Changing a minibinder against calpastatin

The target was calpastatin from Ruminococcus.

Target sequence: MKGVVYTDKDIFINAQNDNANNYRSALSEIAAGRKRSCWIWYVFPILKEEELMVDFYSRYFAFESLDDAKAYAADSLLMERLAEITEAILVHDRPIAEIMGSAIDVDKLHACMTLFQAIAPENNCFERVLNKYYNGKPRRSTLKLIEQI

Starting binder sequence: SRLRRLEDPEDPRAVYREFRRMLREVQELAGGEPDEEAERFFQDLNRVFSRIPLKLEDFERLMERFEEFVRRR

Computed backbone of the complex, before any changes:
Amino acid sequence: MKGVVYTDKDIFINAQNDNANNYRSALSEIAAGRKRSCWIWYVFPILKEEELMVDFYSRYFAFESLDDAKAYAADSLLMERLAEITEAILVHDRPIAEIMGSAIDVDKLHACMTLFQAIAPENNCFERVLNKYYNGKPRRSTLKLIEQI
Amino acid sequence: SRLRRLEDPEDPRAVYREFRRMLREVQELAGGEPDEEAERFFQDLNRVFSRIPLKLEDFERLMERFEEFVRRR
């Protein structure tokens, strides 16, 4: 087959490209120091951790399995973007709640950084976010999900 | 009809995966040859399921085109 083979990761690529709250606008908000619009579901994706499934789109974009998350992490565009916006968080010297704008988004960022530090450790920016904003502590509920089969 | 289950709370993307599976099956019955129309369906499917908010009318239009595509095969 010479055509395009679409997978679940394509939903994230298209969401980041084609929504009004696209990746470039998300990066611009973070670079300016504060998340202002709704894009975390497809920019900082997480495992389906029940207490973070607070709305339809949280459940919609959550990874159902570690294999889905690993497929995301194997995509160079998605991982370049994730690393870029993670680095943009790291340049600020303010409380993470002020950057992310809400307690739920602080918790979602914590889960995302924990997940990608575990499955993509060659990118050290995720660990640096955990160190700078989360006292060096991964999110325990996310670790439990990663350790399940 | 099946697409009315977009908001399944246990796996809200299951409809997306089912649609992809059905399209692959139709292509296999047609000899496995990819074509431009099938590729447009994959692109439109991805667009419909990646846009916020999800729009039921876009979904219904996509389903109508898919049913016609299948009928011609």

All structures and effects on binding described here are a prediction model's presumably reasonable guesses, and none was measured.

The first candidate carried F19→Y, in the binder's first helix, where the phenylalanine had no steady contact with the target. For binding, the change was predicted to be detrimental. The variant could not be placed on the target with confidence, so no contacts explain the result. The starting design remained the parent sequence.

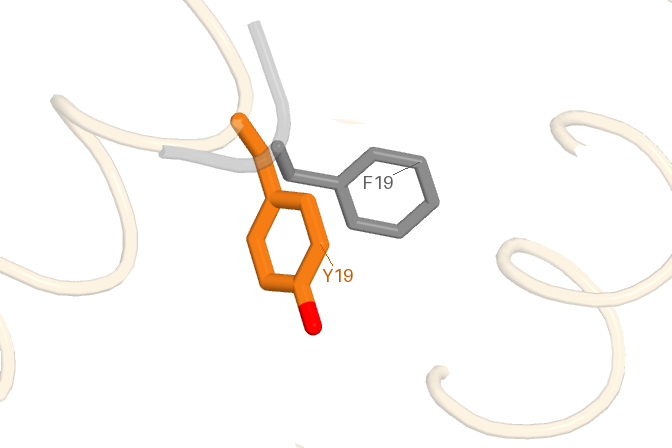
F19→Y, with no target residue near enough to draw; close-ups show the old side chain in gray, the new one in orange and target residues in blue. Each close-up shows one of several predicted models, with close polar atoms joined by dashes; the text follows the consensus of the predictions, so the two can differ.

The next change was Y16→I, in the same helix, where the tyrosine rested against target D8 and I11. This binder was expected to bind less tightly than the parent sequence. Its position on the target was uncertain, but a short, branched side chain may lack the reach this site needs.

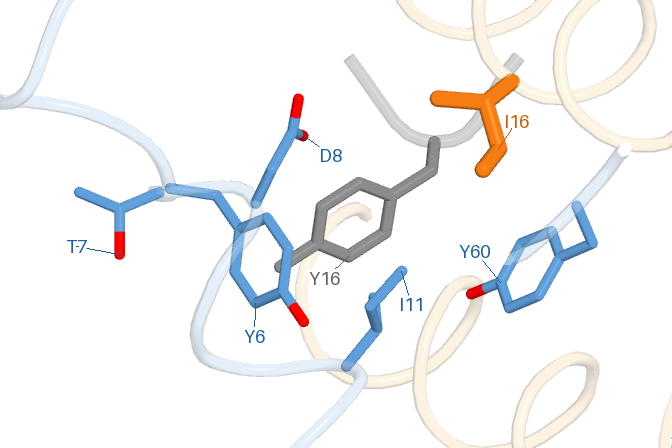
Y16→I, with target Y6, T7, D8, I11 and Y60.

Y16→R replaced the same tyrosine, again the one lying against target D8 and I11. This candidate was predicted to outbind the parent sequence and took its place. In a shifted pose, R16 formed a salt bridge with target D8, touched I11 and Y60, and hydrogen-bonded to the Y60 backbone. Binder V15 and L23 gained contacts, while R17 lost its salt bridge to target D8. Arginine probably suits the site because its long stem can lie along nonpolar groups while its charged tip meets the aspartate.

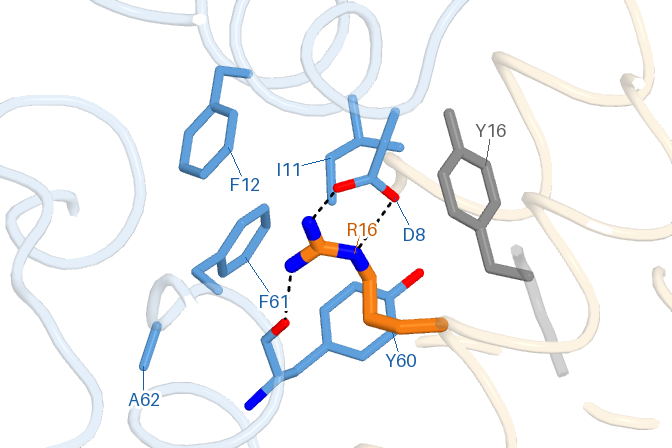
Y16→R, with the old binder laid onto the new pose, beside target residues including D8, I11 and Y60.

F42→I altered a second-helix residue that touched target M1 and Y6. The variant was predicted to keep the affinity of the parent sequence and was not adopted. I42 held only the Y6 contact, and binder Q27 also reached that tyrosine. An aliphatic side chain apparently served about as well as a ring.

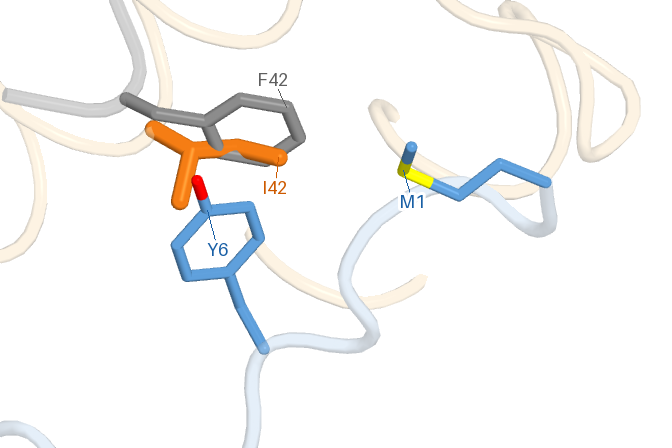
F42→I, with target M1 and Y6.

Another candidate combined R20→E with F42→I. In the first helix, R20 had formed a salt bridge with target D8, while F42 touched target M1 and Y6. The computed effect on binding was detrimental. E20 put a negative charge beside target D8, and I42 met target V4 and Y6. Since F42→I alone had been neutral, repulsion between the two acidic groups was the likely cause.

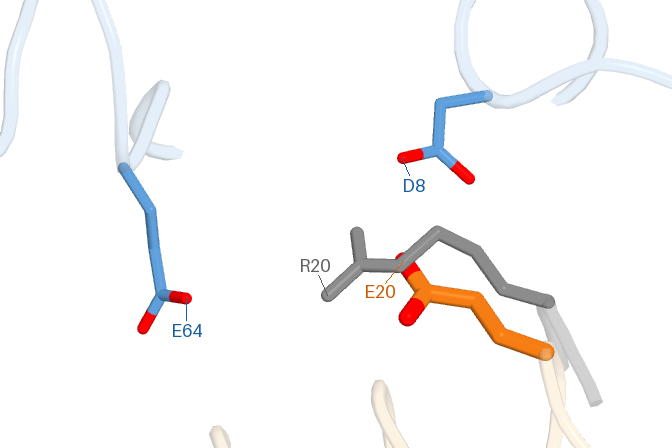
R20→E, with target D8 and E64.

F49→A removed a ring from the second helix, at a residue whose backbone hydrogen-bonded to target Y60. The binder was expected to bind about as tightly as the parent sequence, which was retained. A49 kept the hydrogen bond, and a contact made through the backbone presumably had little need of the ring.

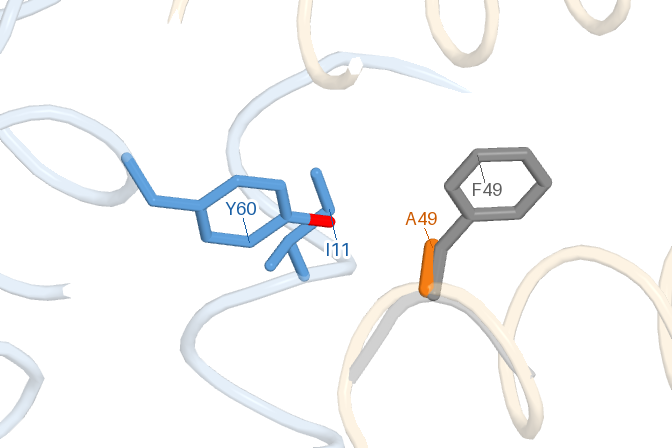
F49→A, with target I11 and Y60.

F19→Y was then made in the parent sequence containing R16, where F19 lay against target D8 and I11. This candidate was predicted to outbind the parent sequence by a wide margin and was carried forward. Y19 kept both contacts and added a hydrogen bond to the backbone of target I11. The same change had been unfavorable in the starting design, so the pose that came with R16 probably brought the ring to where its hydroxyl could find a partner.

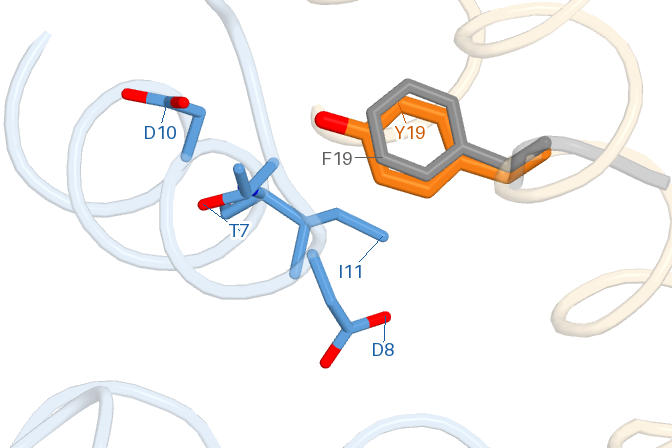
F19→Y, with target T7, D8, D10 and I11.

F42→L and F49→A came together next. F42 had touched target Y6, and the backbone of F49 had bonded to target Y60. The variant gained predicted affinity and became the parent sequence. Both contacts survived, A49 now met target I11, and binder Q27 settled against target Y6. Smaller side chains may have let the helix sit more snugly. Neither change was tested alone in this background, so the credit belongs to the pair.

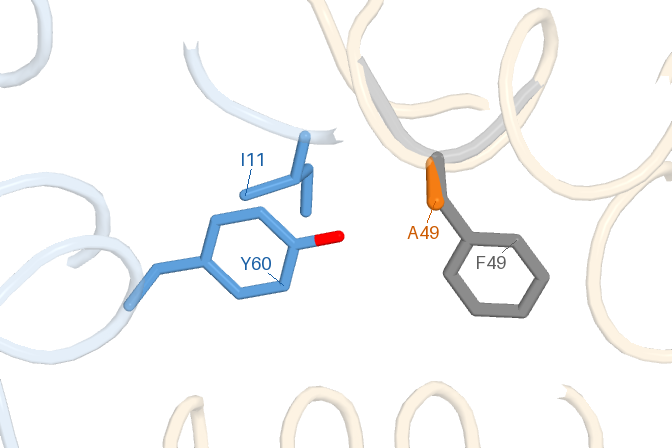
F49→A, with target I11 and Y60.

R20→Q took the charge from a residue that by now formed salt bridges with target D8 and D68. In the prediction, the change was neutral for binding, and it was not kept. Q20 hydrogen-bonded to target D8, and binder R17 gained a salt bridge to target E64. These contacts may have offset the lost ones, and glutamine, unlike glutamate, brings no repulsion.

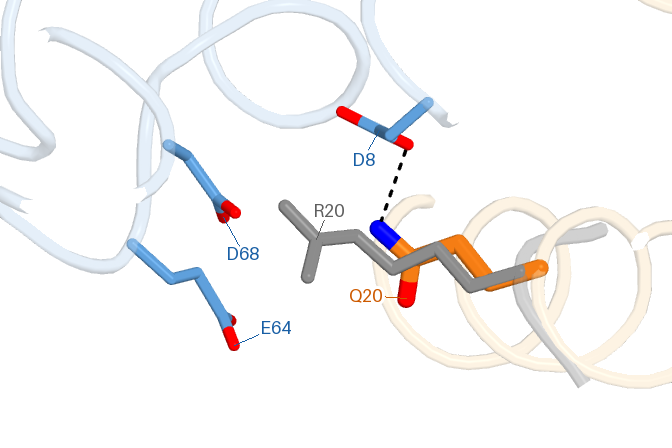
R20→Q, with target D8, E64 and D68.

S50→Q lengthened a second-helix residue that sat against target I11, N14 and A15, its backbone bonded to target N19. This binder was expected to hold the target less tightly than the parent sequence. Q50 added a hydrogen bond to N19 but lost contact with I11. The site probably favors a small side chain, and an extra hydrogen bond need not repay a poorer fit.

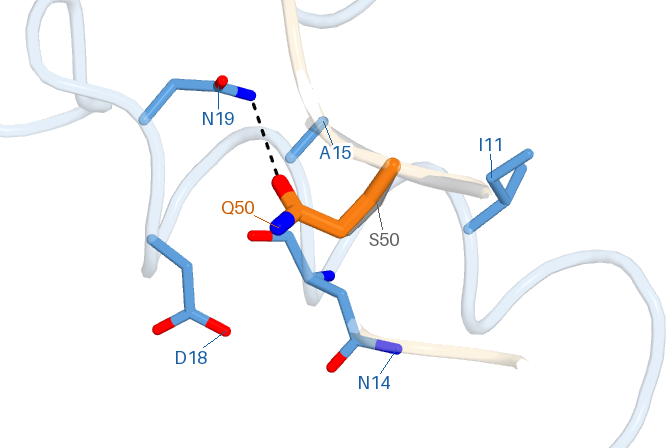
S50→Q, with target I11, N14, A15, D18 and N19.

P53→W changed a loop proline that only grazed target Y57. The candidate was predicted to underperform the parent sequence. W53 did lie against Y57, so the contacts do not explain the loss. Proline restricts the backbone, and it may have held its neighbors, binder I52 and L54, in position.

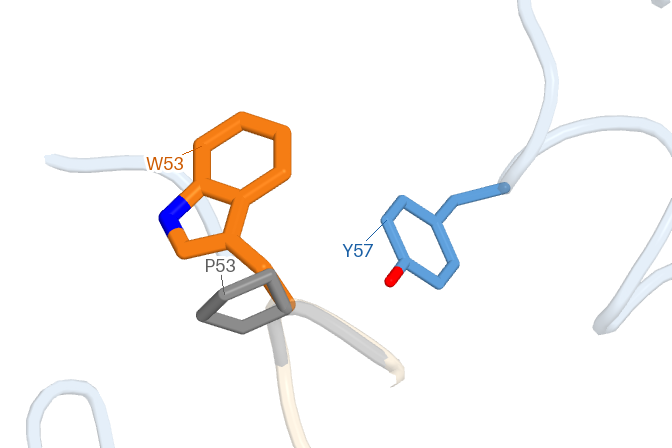
P53→W, with target Y57.

The next candidate paired E39→Y with I52→Y. In the second helix, E39 touched and hydrogen-bonded to target Y6, while loop residue I52 nestled among target W41, Y42, Y57 and F61. The variant roughly kept the modelled affinity of the parent sequence and was set aside. Y39 touched Y6 without the hydrogen bond. Y52 met target C38, W41 and Y57 and retained a backbone bond to target N19. Either both changes were tolerated or their effects cancelled.

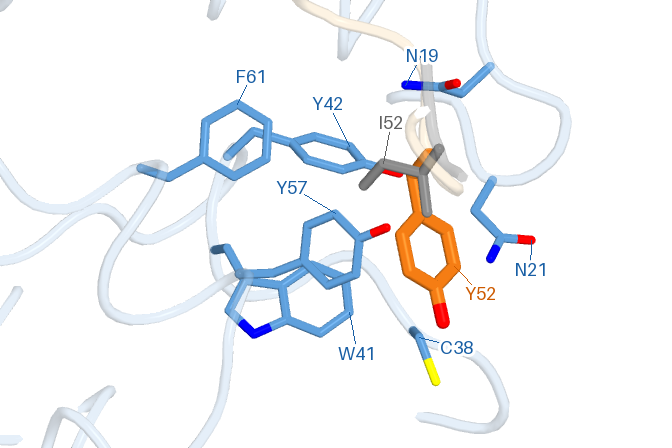
I52→Y, with target residues including N19, C38, W41, Y42, Y57 and F61.

G32→Q was combined with S50→I. The loop glycine had just brushed target K2, and the serine sat against target I11, N14 and A15. Together the changes were predicted to be detrimental to binding. Q32 found no steady partner. I50 kept the serine's contacts and added target D18, but binder E39 let go of target Y6. Crowding at position 50 would agree with the glutamine result there, although losing a flexible glycine could also have mattered.

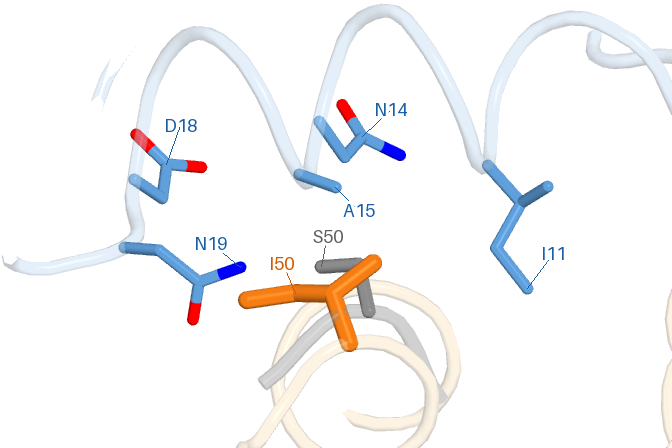
S50→I, with target I11, N14, A15, D18 and N19.

R20→K came with E33→G. R20 formed salt bridges with target D8 and D68, whereas E33, in a loop, had no lasting target contact. This binder was expected to bind about as tightly as the parent sequence, which stayed in place. K20 still touched D8 but paired its charge only with D68, and G33 also lacked a partner. Lysine appeared to be an adequate substitute beside this acidic patch.

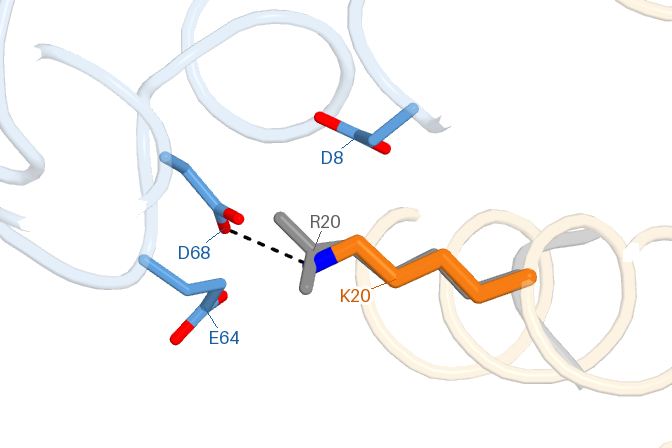
R20→K, with target D8, E64 and D68.

R16→G removed the side chain that engaged target D8, I11 and Y60. The candidate was predicted to fall far short of the parent sequence. G16 scarcely reached Y60, binder Y19 lost its hydrogen bond to target I11, and binder R20 lost its salt bridge to target D68. R16 probably supported its neighbors' contacts as well as making its own, and glycine may also have loosened the helix.

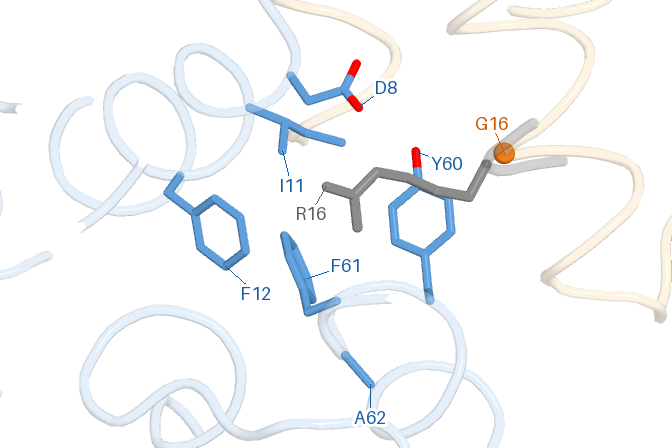
R16→G, with target residues including D8, I11 and Y60.

E10→Y changed a binder loop residue in only glancing contact with target F56. The variant was predicted to keep the affinity of the parent sequence and was not adopted. Y10 likewise only skimmed F56, suggesting that the position was too peripheral for a ring to help.

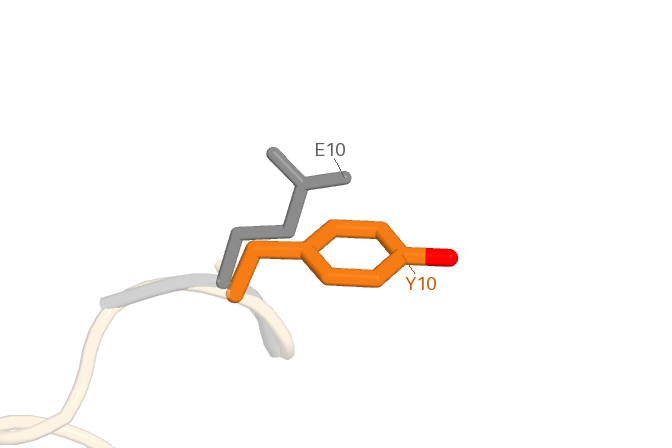
E10→Y, with no target residue near enough to draw.

The best design overall carried Y16→R, F19→Y, F42→L and F49→A. It ranked far above the starting design in predicted binding, and its interface was modelled with confidence.

Final binder sequence: SRLRRLEDPEDPRAVRREYRRMLREVQELAGGEPDEEAERFLQDLNRVASRIPLKLEDFERLMERFEEFVRRR

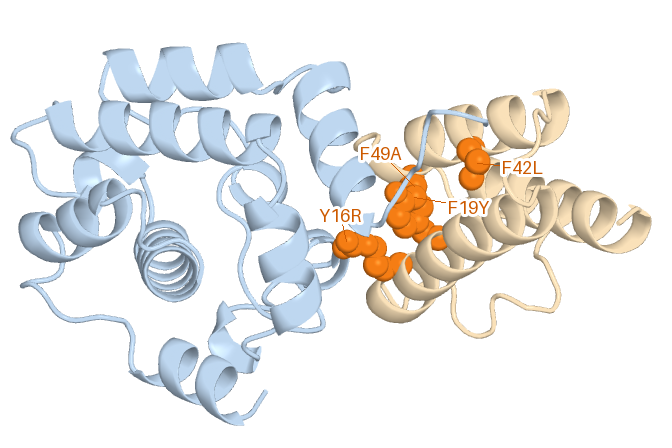
The final complex, with the target in pale blue, the binder in pale orange and the side chains that differ from the start as orange spheres.

The predictions favored a binder whose first helix engages target D8, I11 and Y60. Of the residues tried at position 16, arginine did best, offering reach, positive charge and hydrogen bonding, while isoleucine and glycine did poorly. Tyrosine at 19 was strongly favored over phenylalanine, but only with R16 present. Position 20, facing target D8 and D68, accepted arginine, lysine or glutamine, and an acidic residue there appeared to be one to avoid.

On the second helix, the predictions favored leucine at 42, against target Y6, together with alanine at 49, against target I11. Position 50 was best left as a small serine, since both candidates that enlarged it ranked lower. In the following loop, nonpolar I52 and L54 covered the target's aromatic residues and bonded through their backbones to target N19 and Y57, with proline preferred to tryptophan between them. Added bulk at 50 or 53 is best avoided on this evidence, even where it creates a new contact.